# Recognizing a YgiT-type zinc finger with an antibody Fv

The YgiT-type zinc finger protein of a Candidatus Woesearchaeota archaeon presents a mixed surface of strands, helices and loops. Nonpolar side chains lie among acids, lysines and exposed backbone groups, so a binder must cover the hydrophobic parts while satisfying their polar neighbors.

Target: MKKCYICGKGELKKKIIPYKLYGIEVGKYKGEKCTKCGEVFYSEEEVDRMTKRVKELGLWGLETKTKVTKVGNSLDIRINKKIVEFLNIKQGEEVTIYPESKGKLVITI

Starting Fv: VH: EVQLVESGGGVVQPGGSLRLSCVASGFHVRVYNMNWVRQAPGKGLEWVAFVRGIVNSKYYAESVRGRFTISRDDSKNTVFLQMDSLRPEDTAIYYCAKEAQESGPDDRGRLFLHWGQGTLVTVSS VL: QSALTQPASVSGSPGQSITISCTGTSSDIGSLKYVSWYRQHPGEAPKAIIFDVSKRPSGISNRFSGSKFGNTASLTISGLQAEDEADYYCAALGNNHEVLFGGGTKVTVL

Here is the predicted structure of the unmutated complex.
């Protein structure tokens, strides 16, 4: 029985793990999960499969940087093409915009 | 046997550059959020940067944005911190830290369960 | 200043219990749901001693406990011992994917 490499007390048990990015399930992968701390370890082969699937789903490079621009007396933020395609945003669609904190702006599609 | 070993620290003049390395063993760095955390002499901990597991997105503290670049080389299981335009206030011990996760990089609240021993960076004229 | 406020120092005698507070002082603090605590002995790297508010990593004595109430997390060290003399940092999620550390509390064992 393998002991957890992080906590040292739990045993590593083989499990199928649903792996998520940005709240989206990428797929299910073979991992070893610690019975106490819950940390999961993956083989290189599984990480290769995981990475390939992330790219197929369009999640790679989805987070981008853009600059705020001024249009007339207001400020605009350009939504990157990858984000538009991923979220299926259409011209003319109404969205809700609100601050979640002083450093975080949320747009609900 | 999870291990993180930092290297590349040293003494440099203001405006100079250094590249730190963090070599990992016992896990694949590309799956987990990997972080740099620094501590100026006699001061507290300050988060510096992290690279997000799998998708390789990169995030920086405001104090280093535009000057520091985090990266990883998955074939060498190594995380780097390229530090440019160094300032005296960047003087610190720089730690590499692995985050815990279960089913993805967002599910454990950015917990640093494993730390290296750090490498010292001194920026002085 | 830190977005998480900790007392600069706390002291106690061997066998006593002490409590270190960690209070969110900014709207930039997300949630204390995942508050963690790190202990740092002089010359050493920090070590996680509490995560998810109240859970202990393997190898951490049950003399360490954590809790939260409102916007304040607390670390309690019972049965204070000489090796507990160290710096203690709380940490929480901030905005924009950052981790925010408290300013640290020096614990002295008298």
């Amino acid at each position: 029985m393998k002991k957890c490499y992080i906590c040292g007390k739990g045993e590593l048990k083989k499990k199928i793990i649903p792996y998520k990015l940005y709240g989206i399930e990428v797929g299910k992968y073979k991992g070893e999960k610690c019975t106490k701390c819950g940390e999961v370890f993956y083989s290189e082969e599984e990480v290769d499969r995981m990475t390939k699937r992330v790219k197929e789903l369009g999640l790679w490079g989805l987070e981008t940087k853009t600059k705020v621009t001024k249009v007339g007396n207001s400020l605009d933020i350009r939504i990157n093409k990858k984000i538009v395609e991923f979220l299926n945003i259409k011209q003319g669609e109404e969205v809700t915009i609100y601050p979640e904190s002083k450093g975080k702006l949320v747009i609900t599609i | 046997e999870v291990q993180l070993v930092e290297s590349g620290g040293g003494v440099v003049q203001p405006g100079g550059s250094l590249r730190l390395s963090c070599v990992a063993s016992g896990f694949h760095v590309r799956v987990y959020n990997m972080n740099w955390v620094r501590q100026a002499p006699g001061k507290g901990l300050e988060w510096v940067a992290f690279v997000r597991g799998i998708v390789n997105s990169k995030y920086y503290a405001e104090s280093v944005r535009g000057r520091f670049t985090i990266s990883r080389d998955d074939s060498k299981n190594t995380v780097f911190l390229q530090m440019d335009s160094l300032r005296p206030e960047d003087t610190a011990i720089y730690y590499c830290a692995k985050e815990a996760q279960e089913s993805g990089p967002d599910d454990r609240g950015r917990l640093f369960l494993h730390w290296g021993q750090g490498t010292l960076v001194t920026v002085s004229s | 200043q830190s977005a998480l406020t900790q007392p600069a120092s706390v002291s106690g005698s061997p066998g006593q219990s002490i409590t270190i507070s960690c209070t969110g002082t900014s709207s930039d603090i997300g949630s204390l749901k995942y508050v963690s605590w790190y202990r740092q002995h002089p010359g050493e790297a920090p070590k996680a001693i509490i995560f998810d508010v109240s859970k202990r990593p393997s190898g951490i004595s049950n003399r360490f406990s954590g809790s939260k109430f409102g916007n304040t997390a607390s670390l309690t060290i019972s049965g204070l011992q000489a090796e507990d003399e160290a710096d203690y940092y709380c940490a929480a999620l901030g905005n924009n994917h950052e981790v925010l550390f408290g300013g640290g509390t020096k614990v002295t064992v008298l």

All structures and effects described here are computed, and none has experimental confirmation. Binder residues are marked HC (heavy chain) or LC (light chain) and numbered sequentially along each chain; unmarked residues belong to the target. Each variant is built on and compared with the reference, the best design so far.

## 1. HC Ser103→Pro

The predicted verdict on HC Ser103→Pro is reduced binding. The CDR-H3 serine forms a backbone-to-backbone hydrogen bond with Lys20. Proline, which has no amide hydrogen, loses that bond and rests against Tyr19, while HC Val31, HC Ile54 and HC Pro105 lose their contacts with this tyrosine. The substitution probably disturbs the loop's fit along the strand.

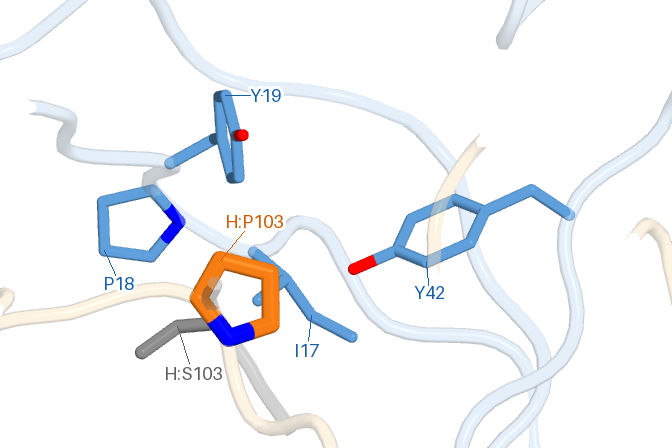
HC Ser103→Pro near Ile17, Pro18 and Tyr19, with the old side chain gray, the new one orange and target residues blue. Throughout, dashed lines are the polar contacts of just the one model drawn; some don't hold up in repeat predictions, and the text doesn't count them.

## 2. HC Arg30→Leu

Introduced into CDR-H1, HC Arg30→Leu gives a predicted affinity that is severely compromised. Arginine forms a salt bridge with Asp48, hydrogen-bonds to the Glu44 backbone and lies against Val47. Leucine can supply neither polar interaction, which may be why no reliable binding arrangement emerges.

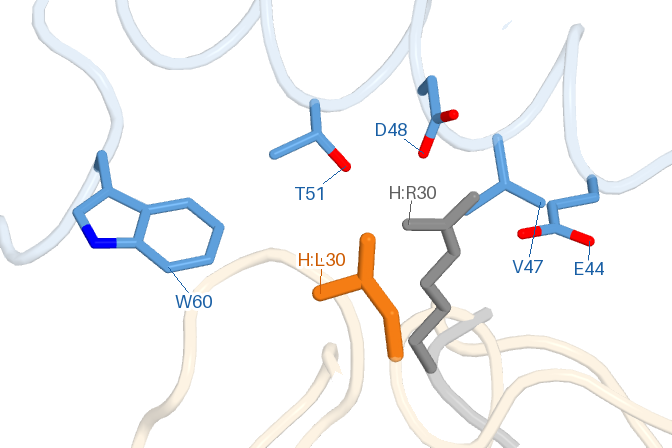
HC Arg30→Leu beside Glu44, Val47 and Asp48.

## 3. HC Arg30→Ser and HC Gln101→Gly

In the model, HC Arg30→Ser with HC Gln101→Gly appears to leave the binder far worse at binding. The complex is too uncertain to assign contacts. Serine lacks arginine's reach and charge, while glycine may loosen the CDR-H3 backbone where it hydrogen-bonds to Glu39. Their contributions cannot be separated.

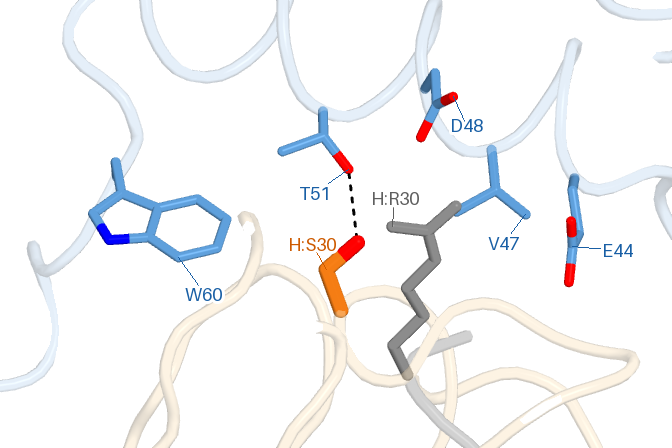
HC Arg30→Ser beside Glu44, Val47 and Asp48.

## 4. HC Arg30→His and HC Gly104→Arg

Placing HC Arg30→His and HC Gly104→Arg in the binder greatly weakens predicted binding. Again the Fv has no dependable placement. Histidine, shorter and mostly neutral, is an unlikely substitute partner for Asp48. The CDR-H3 glycine only grazes Tyr19 and Lys20, and arginine there could add crowding or charge repulsion.

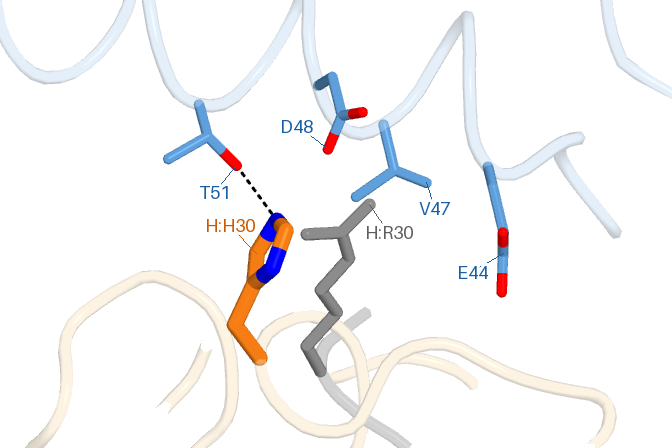
HC Arg30→His beside Glu44, Val47 and Asp48.

## 5. HC Ser103→Ile

The HC Ser103→Ile variant is expected to bind less tightly than the reference. Isoleucine reaches Ile17, but the backbone bond to Lys20 disappears. HC Val31 also loses its hydrogen bond to Tyr19, and HC Pro105 leaves Tyr19 and Leu21. Unlike proline, isoleucine has an amide hydrogen, so the shared problem is probably a bulkier nonpolar side chain displacing the loop.

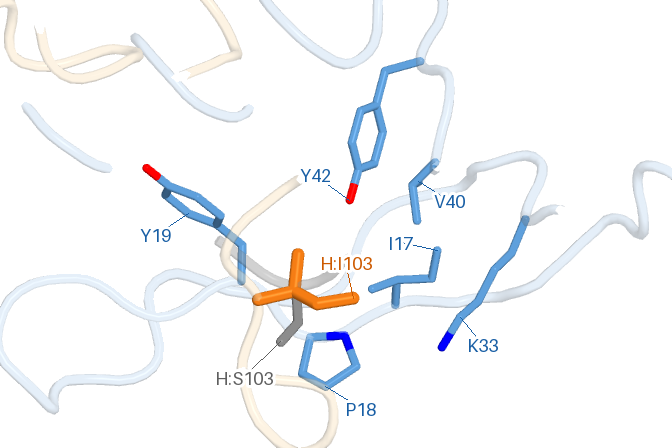
HC Ser103→Ile near Ile17, Pro18 and Tyr19.

## 6. HC Val55→Thr and HC Glu99→Gln

Together, HC Val55→Thr and HC Glu99→Gln sharply weaken computed binding. The CDR-H2 valine lies at the edge of a hydrophobic patch including Leu21, Val54 and Trp60, and the CDR-H3 glutamate scarcely meets Glu39. Both mutations preserve shape, yet no credible complex results. Threonine's hydroxyl may suit the patch poorly, but such marginal contacts do not explain so large a loss.

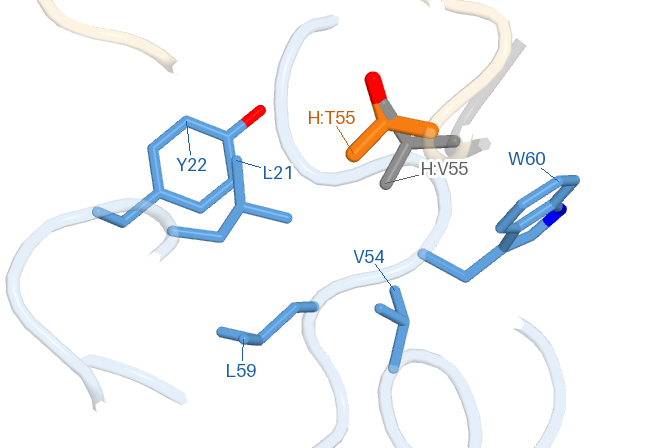
HC Val55→Thr near Leu21, Tyr22, Val54, Leu59 and Trp60.

## 7. HC Ala100→His

The predicted verdict on HC Ala100→His is improved binding. This CDR-H3 alanine makes only glancing contact with Glu39. Histidine lies against Gly38 and Glu39 and hydrogen-bonds to both Glu39 and the Cys37 backbone. Its ring apparently fills unused space while satisfying the polar groups there. This variant becomes the reference.

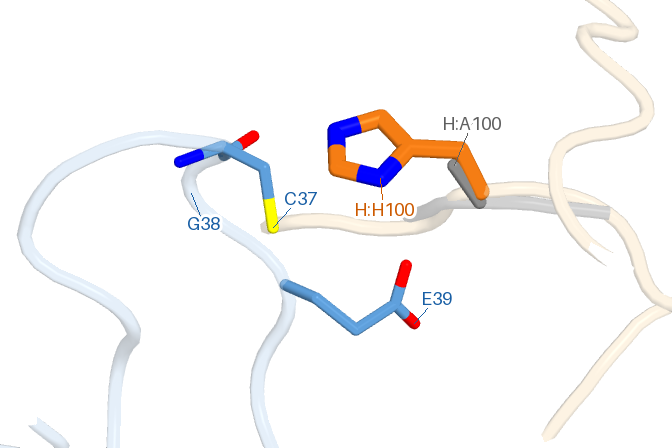
HC Ala100→His beside Cys37, Gly38 and Glu39.

## 8. HC Val31→Asp and HC His100→Pro

Introduced together, HC Val31→Asp and HC His100→Pro give a modelled affinity that is badly compromised. No trustworthy arrangement remains. The CDR-H1 valine nestles among Tyr19, Tyr42 and Val47, where burying a carboxylate should be costly, and proline cannot reproduce histidine's hydrogen bonds. Either could account for the loss.

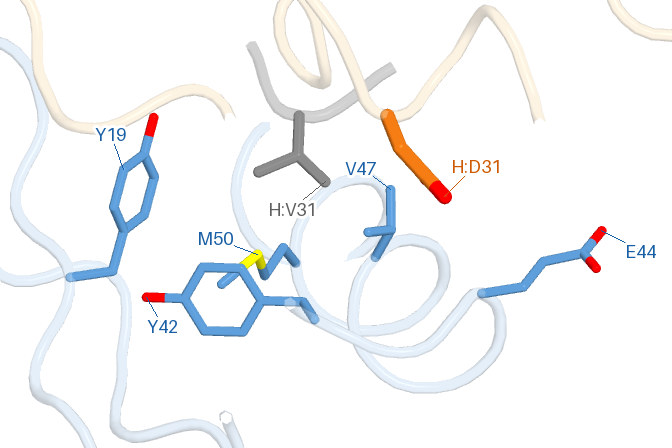
HC Val31→Asp among Tyr19, Tyr42 and Val47.

## 9. HC Tyr32→Val and HC Pro105→Lys

In the model, HC Tyr32→Val with HC Pro105→Lys appears to leave the binder worse at binding. The CDR-H1 tyrosine hydrogen-bonds to the Val40 backbone and the CDR-H3 proline rests on Tyr19; neither replacement holds a consistent contact. The backbone bonds from HC Val31 to Tyr19 and HC Ser103 to Lys20 also vanish, as does HC Glu102's contact with Gly38, suggesting that both loops shift.

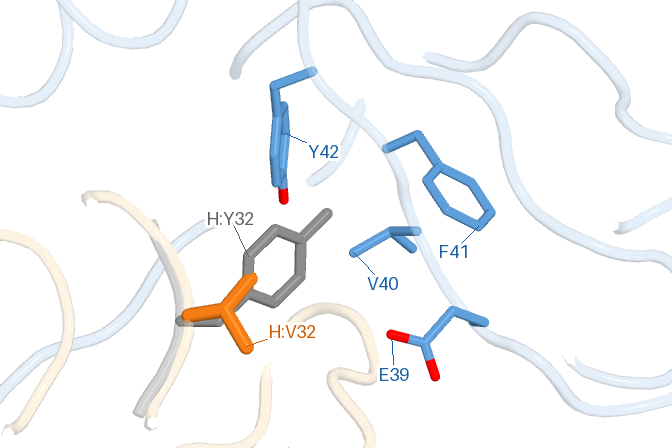
HC Tyr32→Val near Glu39, Val40, Phe41 and Tyr42.

## 10. HC Arg30→Val and HC Asp106→Glu

Combining HC Arg30→Val with HC Asp106→Glu weakens predicted binding. Valine keeps the Val47 contact but forfeits the Asp48 salt bridge. In CDR-H3, glutamate preserves aspartate's contact with Leu21 and its hydrogen bonds to the Tyr22 and Gly23 backbone, and adds packing against Tyr22. The missing salt bridge is the likelier cause, although it does not explain why this loss is milder than with the earlier HC Arg30 replacements.

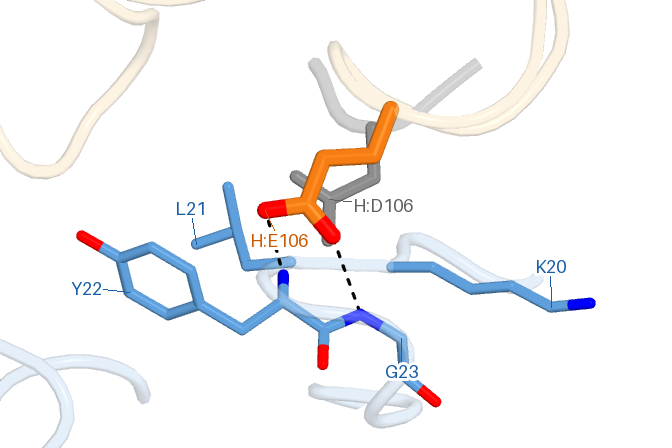
HC Asp106→Glu beside Lys20, Leu21, Tyr22 and Gly23.

## 11. HC Glu99→Leu and LC Ser58→Gln

The variant with HC Glu99→Leu and LC Ser58→Gln is expected to bind less tightly than the reference. Leucine, like glutamate, only brushes Glu39. In CDR-L2, glutamine retains serine's contacts with Cys7 and Lys9 but loses Lys36. HC Ile54 also parts from Met50, and HC His114 from Ile6. Either mutation might be shifting the Fv.

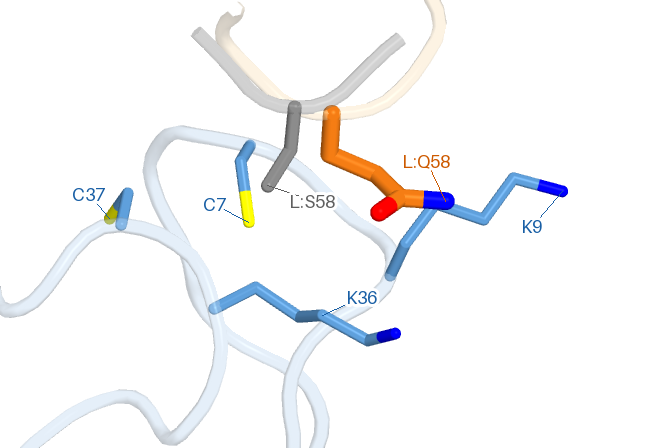
LC Ser58→Gln near Cys7, Lys9 and Lys36.

## 12. HC Val31→Asp and HC Glu102→Leu

The pair HC Val31→Asp and HC Glu102→Leu drastically weakens computed binding. No reliable complex is predicted. Aspartate again replaces valine in a largely nonpolar niche, while leucine removes the CDR-H3 carboxylate that pairs with Lys33. A second large loss casts suspicion on HC Asp31, though it is never tested alone.

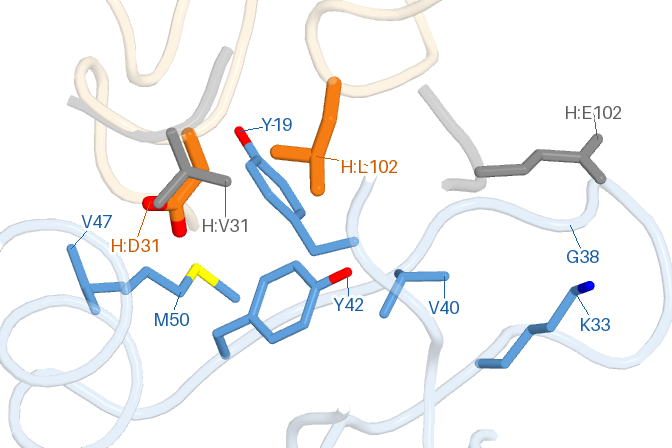
HC Glu102→Leu and HC Val31→Asp, laid onto the earlier design's pose, with Tyr19, Lys33, Gly38, Tyr42 and Val47.

## 13. HC Gly26→Ile and HC Leu113→Asp

The predicted verdict on HC Gly26→Ile with HC Leu113→Asp is improved binding. The CDR-H1 glycine hardly reaches Tyr5 or Phe41, whereas isoleucine packs against Tyr5. In CDR-H3, aspartate keeps leucine's Ile6 contact but brings a like charge near Glu39.

Elsewhere, HC Val2 gains a backbone hydrogen bond with Tyr5, HC Arg52 meets Glu63 and HC Asp106 meets Tyr22, while HC Val55 leaves Leu21 and HC His114 leaves Ile6. The new contacts plausibly outweigh these losses and the repulsion, but neither mutation can be credited alone. Both enter the reference.

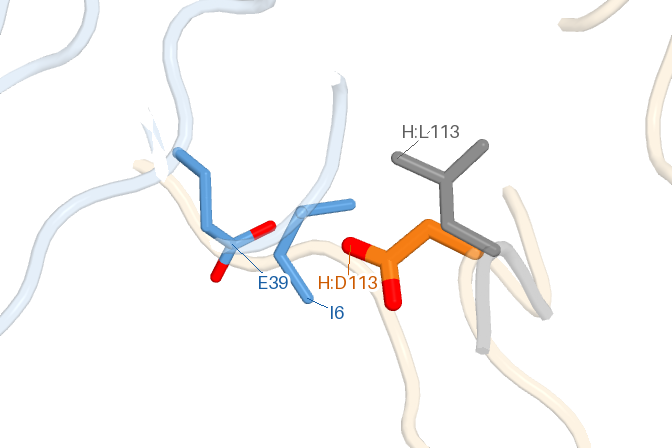
HC Leu113→Asp beside Ile6 and Glu39.

## 14. HC Phe27→Tyr and HC Arg52→Lys

Introduced together, HC Phe27→Tyr and HC Arg52→Lys give a predicted affinity that is improved. In CDR-H1, tyrosine keeps phenylalanine's contact with Phe41 and extends to Ile6. In CDR-H2, lysine preserves arginine's packing and salt bridge with Glu63. HC His114 regains Ile6, while HC Val2 loses Ile6 and its backbone bond to Tyr5, and HC His28 loses Val47. Broader aromatic packing may help, though the mutations are not separated. Both are retained.

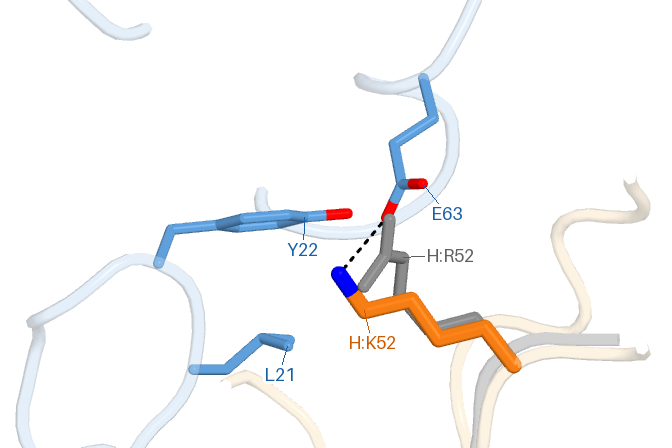
HC Arg52→Lys near Leu21, Tyr22 and Glu63.

## The resulting design

The best design overall carries HC Gly26→Ile, HC Phe27→Tyr, HC Arg52→Lys, HC Ala100→His and HC Leu113→Asp. Its interface is confidently modelled, and it is predicted to bind far better than the starting Fv.

Final Fv: VH: EVQLVESGGGVVQPGGSLRLSCVASIYHVRVYNMNWVRQAPGKGLEWVAFVKGIVNSKYYAESVRGRFTISRDDSKNTVFLQMDSLRPEDTAIYYCAKEHQESGPDDRGRLFDHWGQGTLVTVSS VL: QSALTQPASVSGSPGQSITISCTGTSSDIGSLKYVSWYRQHPGEAPKAIIFDVSKRPSGISNRFSGSKFGNTASLTISGLQAEDEADYYCAALGNNHEVLFGGGTKVTVL

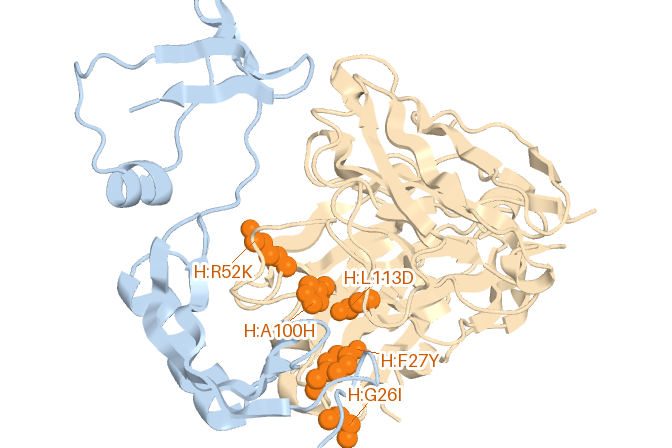
The final complex, with the target pale blue, the binder pale orange and side chains that differ from the start as orange spheres.

## What this target wants

The predictions favor an interface carried mainly by the heavy chain. Against the target's helix, they favor arginine at HC 30 for Asp48 and a compact nonpolar residue at HC 31 for Tyr42 and Val47. Along the strands, histidine at HC 100 hydrogen-bonds to Cys37 and Glu39, and a small serine at HC 103 permits backbone pairing with Lys20. Histidine is the only gain traced to a single mutation.

Evidence from paired mutations supports hydrophobic and aromatic side chains at HC 26 and HC 27 to cover Tyr5, Ile6 and Phe41, along with keeping HC Tyr32 and HC Pro105. Either arginine or lysine at HC 52 can partner Glu63.

The predictions discourage removing the charge at HC 30, enlarging HC 103 with a nonpolar side chain and, less certainly, placing an acid at HC 31. A new hydrophobic contact appears a poor trade when it costs the backbone hydrogen bonds that align the loops with the target.